The starting design is a 68-residue minibinder that lays two helices against the strands of its target, small ribosomal subunit protein bS6 from Actinomycetota.

Target: MRPYEIMIILDASLEEESVRALVDRATELIRSGGGNPGSVNRWGRRRFAYELDHRWEGEYVLLEATAQPETMADLHRMLSLADEVLRHKVLRLPEDSGATAAHRSDGVGDRGEPIHERS

Starting design: MSEEEKELERAIKRLIEEIDMVIAMMEMEVNFLKQGKVSPRTARRRLRQRYRELMRLIRELARRLAAQ

The two are predicted to dock like this:
Amino acid sequence: MRPYEIMIILDASLEEESVRALVDRATELIRSGGGNPGSVNRWGRRRFAYELDHRWEGEYVLLEATAQPETMADLHRMLSLADEVLRHKVLRLPEDSGATAAHRSDGVGDRGEPIHERS
Amino acid sequence: MSEEEKELERAIKRLIEEIDMVIAMMEMEVNFLKQGKVSPRTARRRLRQRYRELMRLIRELARRLAAQ
Repeated sequence: MRPYEIMIILDASLEEESVRALVDRATELIRSGGGNPGSVNRWGRRRFAYELDHRWEGEYVLLEATAQPETMADLHRMLSLADEVLRHKVLRLPEDSGATAAHRSDGVGDRGEPIHERS
Repeated sequence: MSEEEKELERAIKRLIEEIDMVIAMMEMEVNFLKQGKVSPRTARRRLRQRYRELMRLIRELARRLAAQ
């Protein structure tokens, strides 16, 4: 089991329910593989440095999880096939980077409270 | 245009996309730090990891630009 961050760039025109459905599908895939989904943080719309699939912006979602590499491979494939996902990137975190360092005062792991459209 | 040159162009575009995504991840971490959602020590460790990944991508980009 290793900690990961998954950046997911979604079609900016998606309705909230579609965004939520995708995130739920991703977290359920992680759980079914024996992993533990962590925080889900919505960065909101961000412009691309270049045109991507005839778009200049996307909805950015950051998902944290602890999972087996095989589960992350399955997630990678699912995200690659989803039409609403423009791009994604899986990055392995340093182990205990958030939880251990936050042990004292900021509570255990940001529970991934969604930043409301980044405000 | 040779097939190798087309592959190089695609690889470069992919690397640029990944670099932009890593930058977005760093921006989010700085915002979490500002909001008190992560400790400064944790943010520093995660930003260092993001920086290492960014530099890896930049070196890979430079390597591909030098290769023929």

Residues are the binder's unless marked "target". Helix 1 rests M21, M25 and M28 on a largely nonpolar surface that includes target M7, I9, W43 and L91, while helix 2 supplies salt bridges. Every structure and binding effect here is computed, not measured. Each variant modifies the reference, the best design so far, and its changes are discarded unless it takes over.

## Variant 1

R46 forms salt bridges with target E5 and E64, while R50 pairs with target E5 and touches target L91. Is R46H/R50L predicted to help or hinder binding?

Neither, really. No reliable pose emerges, so contacts cannot explain the tie.

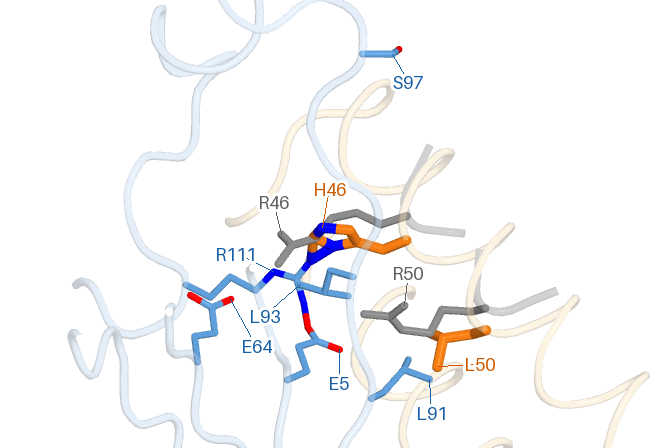
R46H/R50L near target E5, E64 and L91, with old side chains gray, new ones orange and target residues blue. Throughout, dashed lines are the polar contacts of just the one model drawn; some don't hold up in repeat predictions, and the text doesn't count them.

## Variant 2

R45 only grazes target P94 and D96, while its neighbor R46 bridges target E5 and E64. Does R45I/R46K reduce predicted affinity?

No, it raises it, becoming the reference. I45 packs against target S97, and K46 keeps both bridges while adding target L93. Closer packing with the charge preserved may explain the gain.

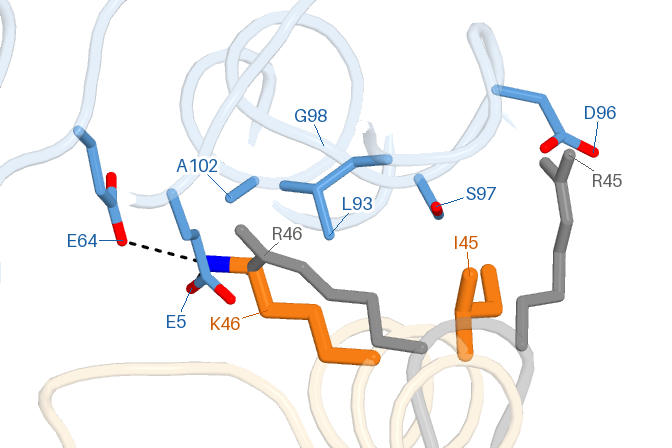
R45I/R46K near target E5, E64, L93 and S97.

## Variant 3

R14 has no steady partner, K37 brushes target N41, and E53 touches target L91 and pairs with target K89. Where does R14I/K37S/E53Q stand in predicted binding?

Behind the reference. Losing E53's charge could matter, but the pose is too uncertain to tell.

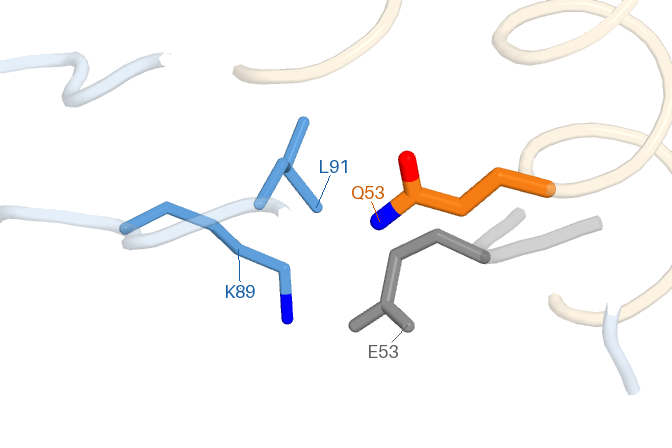
E53Q near target K89 and L91.

## Variant 4

K46 and E53 hold salt bridges to target E5, E64 and K89. Does K46W/E53Y enhance modelled binding?

No, it greatly diminishes it. There is no dependable pose, though bulky, uncharged rings could not replace those bridges.

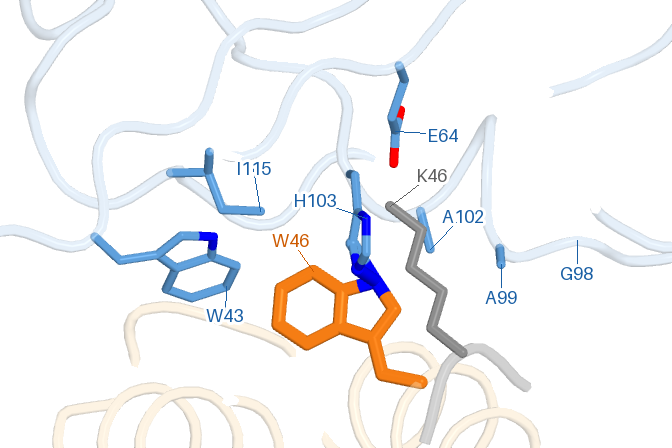
K46W near target W43 and E64.

## Variant 5

E27 pairs with target R46, Q49 contacts target P94 and the backbone of target R92, and R50 bridges to target E5. Does E27Q/Q49T/R50A strengthen or weaken the predicted complex?

It strengthens it greatly and takes over as reference. Q27 hydrogen-bonds to target R46 and lies against target W43, T49 meets target L93, and A50 skims target L91. Elsewhere, D20 bonds to target Y60, M25 reaches target L62, and R41 pairs with target D96. Shorter side chains on helix 2 may let the binder settle better, though no change is isolated.

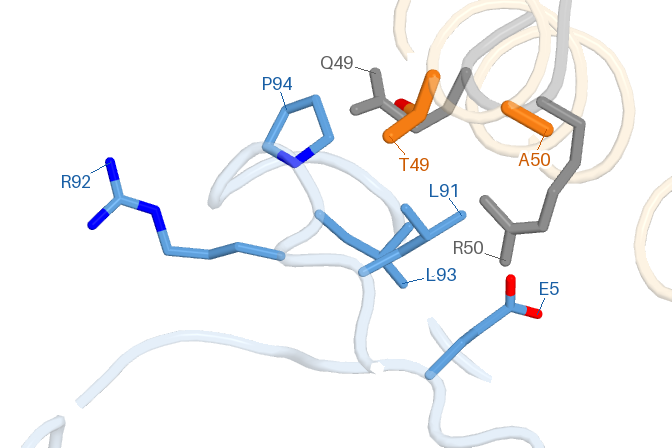
Q49T/R50A near target L91, R92, L93 and P94.

## Variant 6

D20 hydrogen-bonds to target Y60, and F32 rests on target N41. Is D20G/F32R an expected help or hindrance to binding?

A hindrance. R32 adds a bridge to target E64, but G20 loses its partner and the pose shifts. Glycine, with no side chain and a tendency to loosen helices, is the likelier cause.

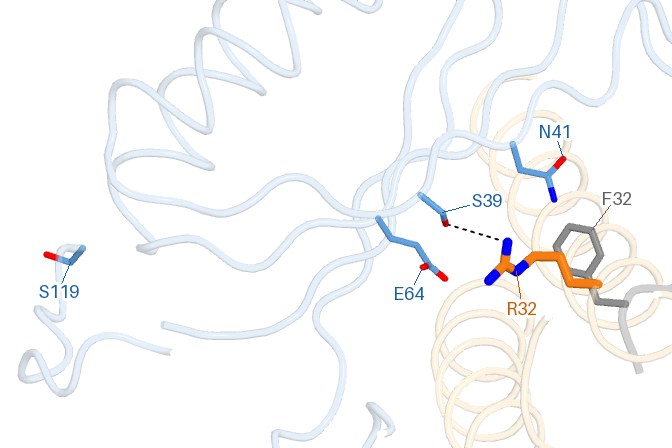
F32R near target S39, N41 and E64.

## Variant 7

K37 has no lasting contact, K46 bridges target E5 and E64, and E53 bridges target K89. Does K37M/K46R/E53Q lower predicted affinity?

Yes, sharply. R46 keeps lysine's partners and M37 barely reaches the target, but Q53 loses its salt bridge. That loss plausibly contributes, as both variants carrying E53Q fall behind.

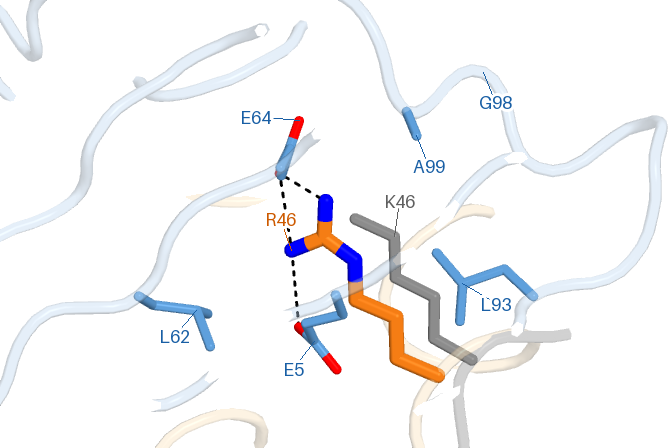
K46R near target E5, E64 and L93.

## Variant 8

S39 sits in the binder's loop without a steady partner, and L57 grazes target K89. How does S39D/L57R compare in modelled binding?

Far behind the reference. Neither new residue engages the target, and R41's bridge to target D96 disappears. The cause is unclear and may be indirect.

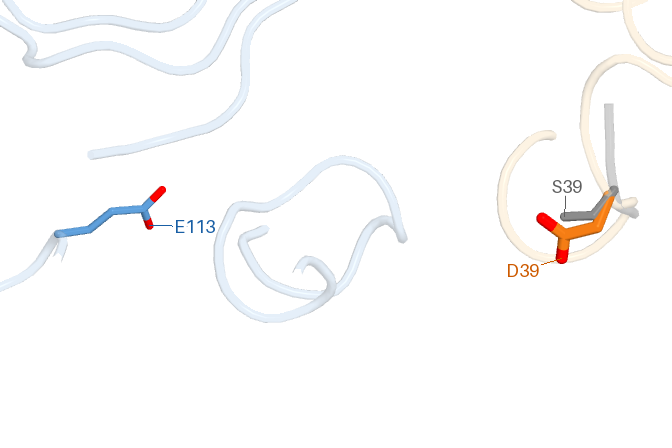
S39D near target E113.

## Variant 9

T42 brushes the target loop from S97 to A99, while R63 makes no steady contact. Does T42E/R63E improve predicted binding?

No, it diminishes it. Neither glutamate finds a partner, the pose shifts, and I16 leaves target Y50. Added negative charge may suit this acidic region poorly.

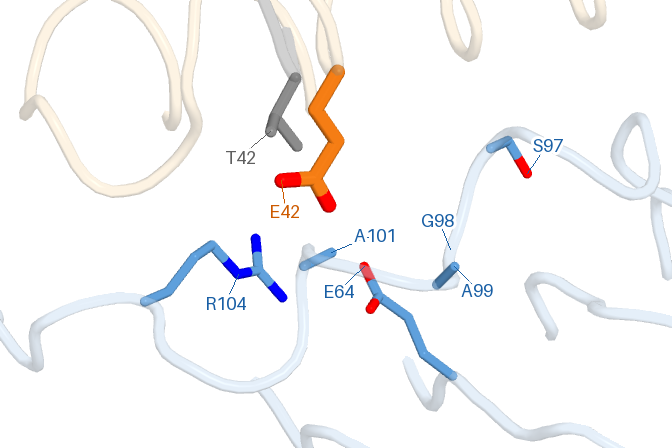
T42E near target E64, S97, G98 and A99.

## Variant 10

F32 lies on target N41, while R56 and L57 sit near target K89, the arginine facing a like charge. Is F32L/R56E/L57P expected to strengthen or weaken the complex?

It weakens it considerably. L32 keeps its contact, but E56 gains no bridge, and E17 and M21 lose their packing on target R87. Proline probably disrupts helix 2.

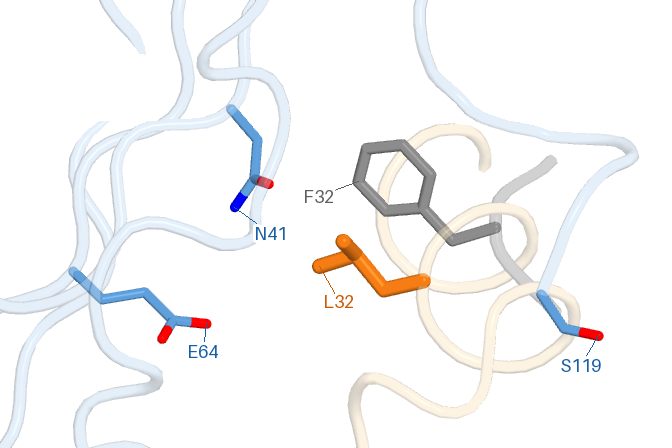
F32L near target N41 and E64.

## Variant 11

Q27 touches target W43 and bonds to target R46, while K37 has no regular partner. What is the computed verdict on binding for Q27S/K37A?

A hindrance. A37 stays unengaged, and S27 barely reaches target W43 and loses the hydrogen bond. Serine is probably too short here.

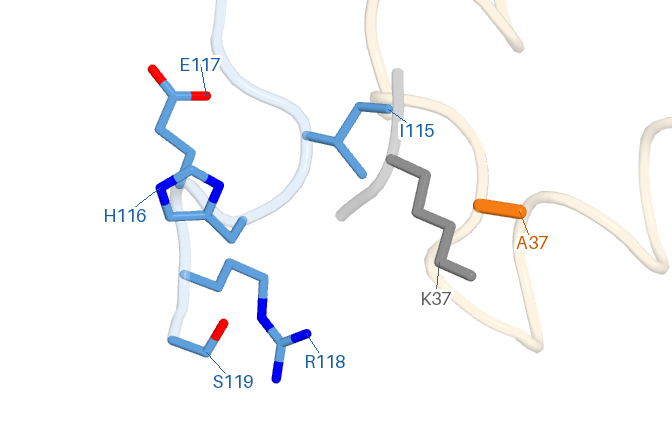
K37A near target residues I115 to S119.

## Variant 12

K13 and S39 lack steady partners, and T42 skims the target's S97 loop. Does K13D/S39Q/T42Q reduce modelled affinity?

Yes, heavily. D13 finds no partner, the glutamines only brush the target, and R41 loses its bridge to target D96. These modest differences leave the size of the drop unexplained.

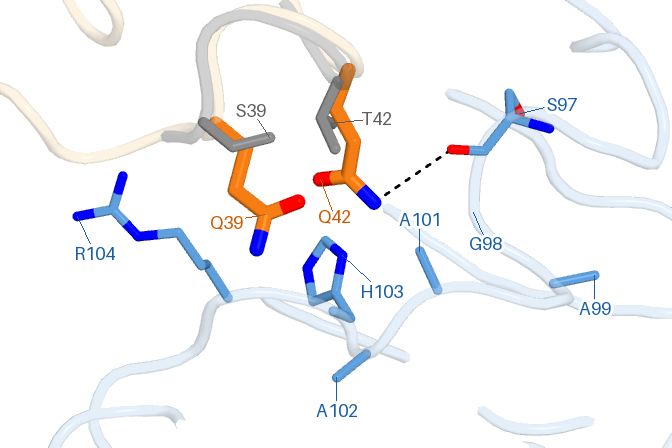
S39Q/T42Q near target S97, G98, A101 and A102.

## Variant 13

M21 nestles against target I9, R87, H88 and K89, and M28 against target N41, W43 and L62. Where does M21F/M28L rank in predicted binding?

Far behind the reference. F21 adds target M7, but L28 trades target N41 and L62 for target R46 and Y60 as the pose shifts. Flexible methionine may fit where a rigid ring or branched chain does not.

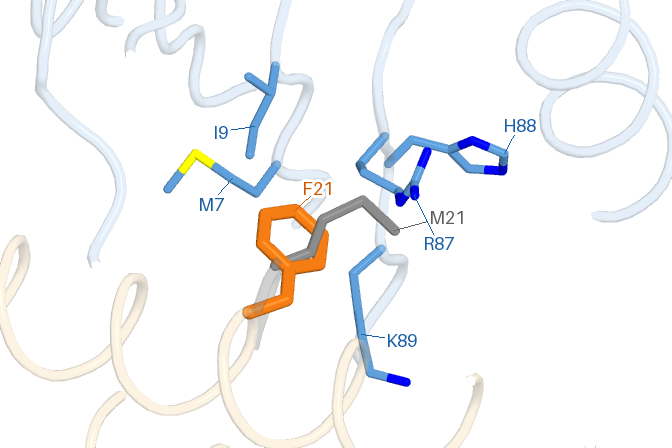
M21F near target M7, I9, R87, H88 and K89.

## Variant 14

Beside M21's site on target I9 and R87 to K89, A24 packs against target R46 and Y60. Does M21S/A24N enhance computed binding?

No, it diminishes it. S21 retains only target K89, and N24 only target Y60. Polar replacements probably sacrifice useful nonpolar packing.

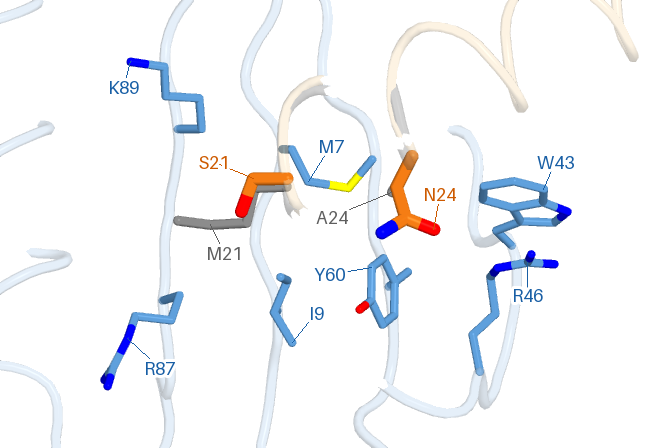
M21S/A24N near target I9, R46, Y60 and K89.

## Variant 15

I16 rests on target Y50, M21 on the patch around target I9, and I45 on target P94 and S97. Does I16W/M21W/I45L strengthen or weaken the modelled complex?

It weakens it markedly. W16 and L45 make only glancing contact, and W21 loses target H88. Shape seems to matter more than nonpolar bulk.

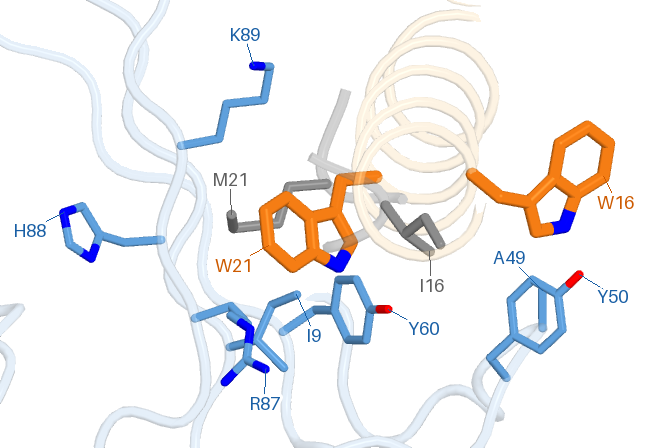
I16W/M21W near target I9, Y50, R87 and K89.

## Variant 16

E17 touches target Y50 and pairs with target R87, while F32 sits on target N41. Should we expect E17L/F32L to help or hinder binding?

Neither, really. L17 packs on target L52 and R87, perhaps offsetting its lost bridge, and L32 keeps target N41. This suggests F32L was not the main problem in variant 10.

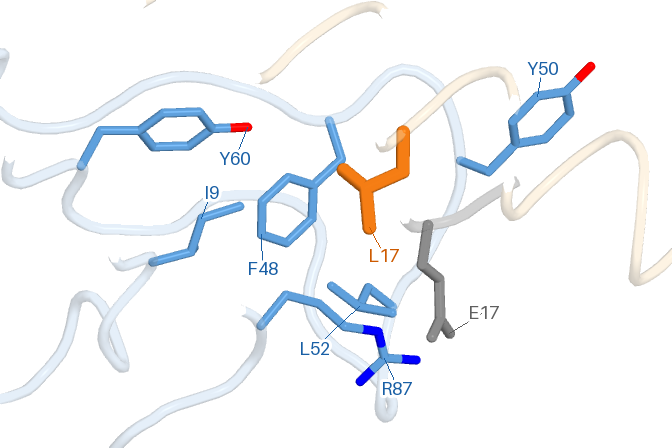
E17L near target Y50, L52 and R87.

## Variant 17

E29 faces the like charge of target E5, and F32 touches target N41. Does E29N/F32R reduce predicted affinity?

No, it raises it, giving a new reference. N29 hydrogen-bonds to target E5, while R32 keeps target N41, bonds to target S39 and bridges to target E64. Easing repulsion and adding positive charge likely suit this acidic patch. F32R also appeared in variant 6, so its companion change evidently matters.

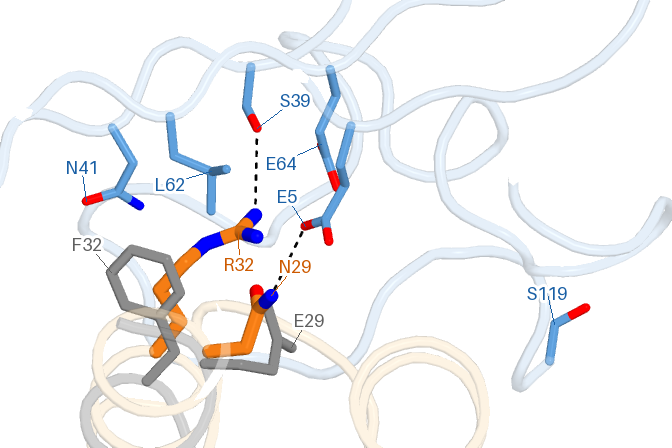
E29N/F32R near target E5, S39, N41 and E64.

## Variant 18

D20 pairs with target R46 and bonds to target Y60, while R64 has no steady contact. Where does D20H/R64K stand in predicted binding?

Level with the reference. K64 remains unengaged. H20 keeps the hydrogen bond and packs on target F48 and Y50, possibly compensating for the lost bridge.

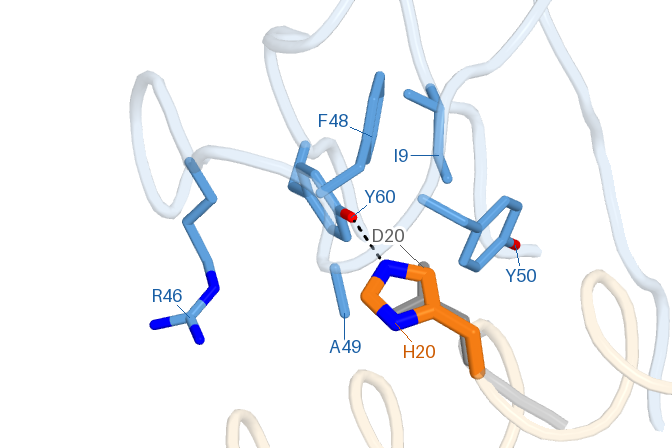
D20H near target R46, F48, Y50 and Y60.

## What the target favors

The best design is variant 17, carrying E27Q/E29N/F32R/R45I/R46K/Q49T/R50A. It is predicted to bind far better than the start, with a confidently modelled interface.

Final design: MSEEEKELERAIKRLIEEIDMVIAMMQMNVNRLKQGKVSPRTARIKLRTAYRELMRLIRELARRLAAQ

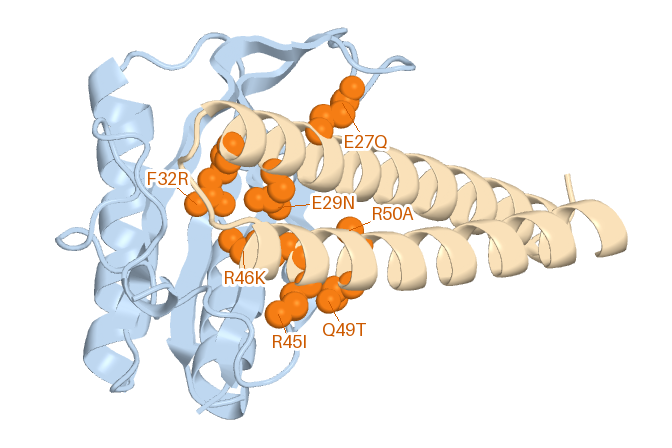
The final complex, with the target pale blue, the binder pale orange and side chains that differ from the start as orange spheres.

The predictions favor flexible methionines at binder positions 21, 25 and 28, covering target M7, I9, W43, L62 and L91, with a small alanine at 24. On helix 2, they favor I45 and T49 against the target loop from L93 to S97, alongside a short A50.

Around that core, the models favor complementary polar groups: K46, R32 and neutral N29 facing target E5 and E64, E18 and E53 facing target K89, and Q27 reaching target R46. Position 20 accepts aspartate or histidine, both bonding to target Y60, and position 17 tolerates glutamate or leucine.

The predictions discourage aromatic or tiny residues at 21, uncharged ones at 53, serine at 27, and glycine or proline within the helices. Since every variant combines changes, each of these preferences remains an inference.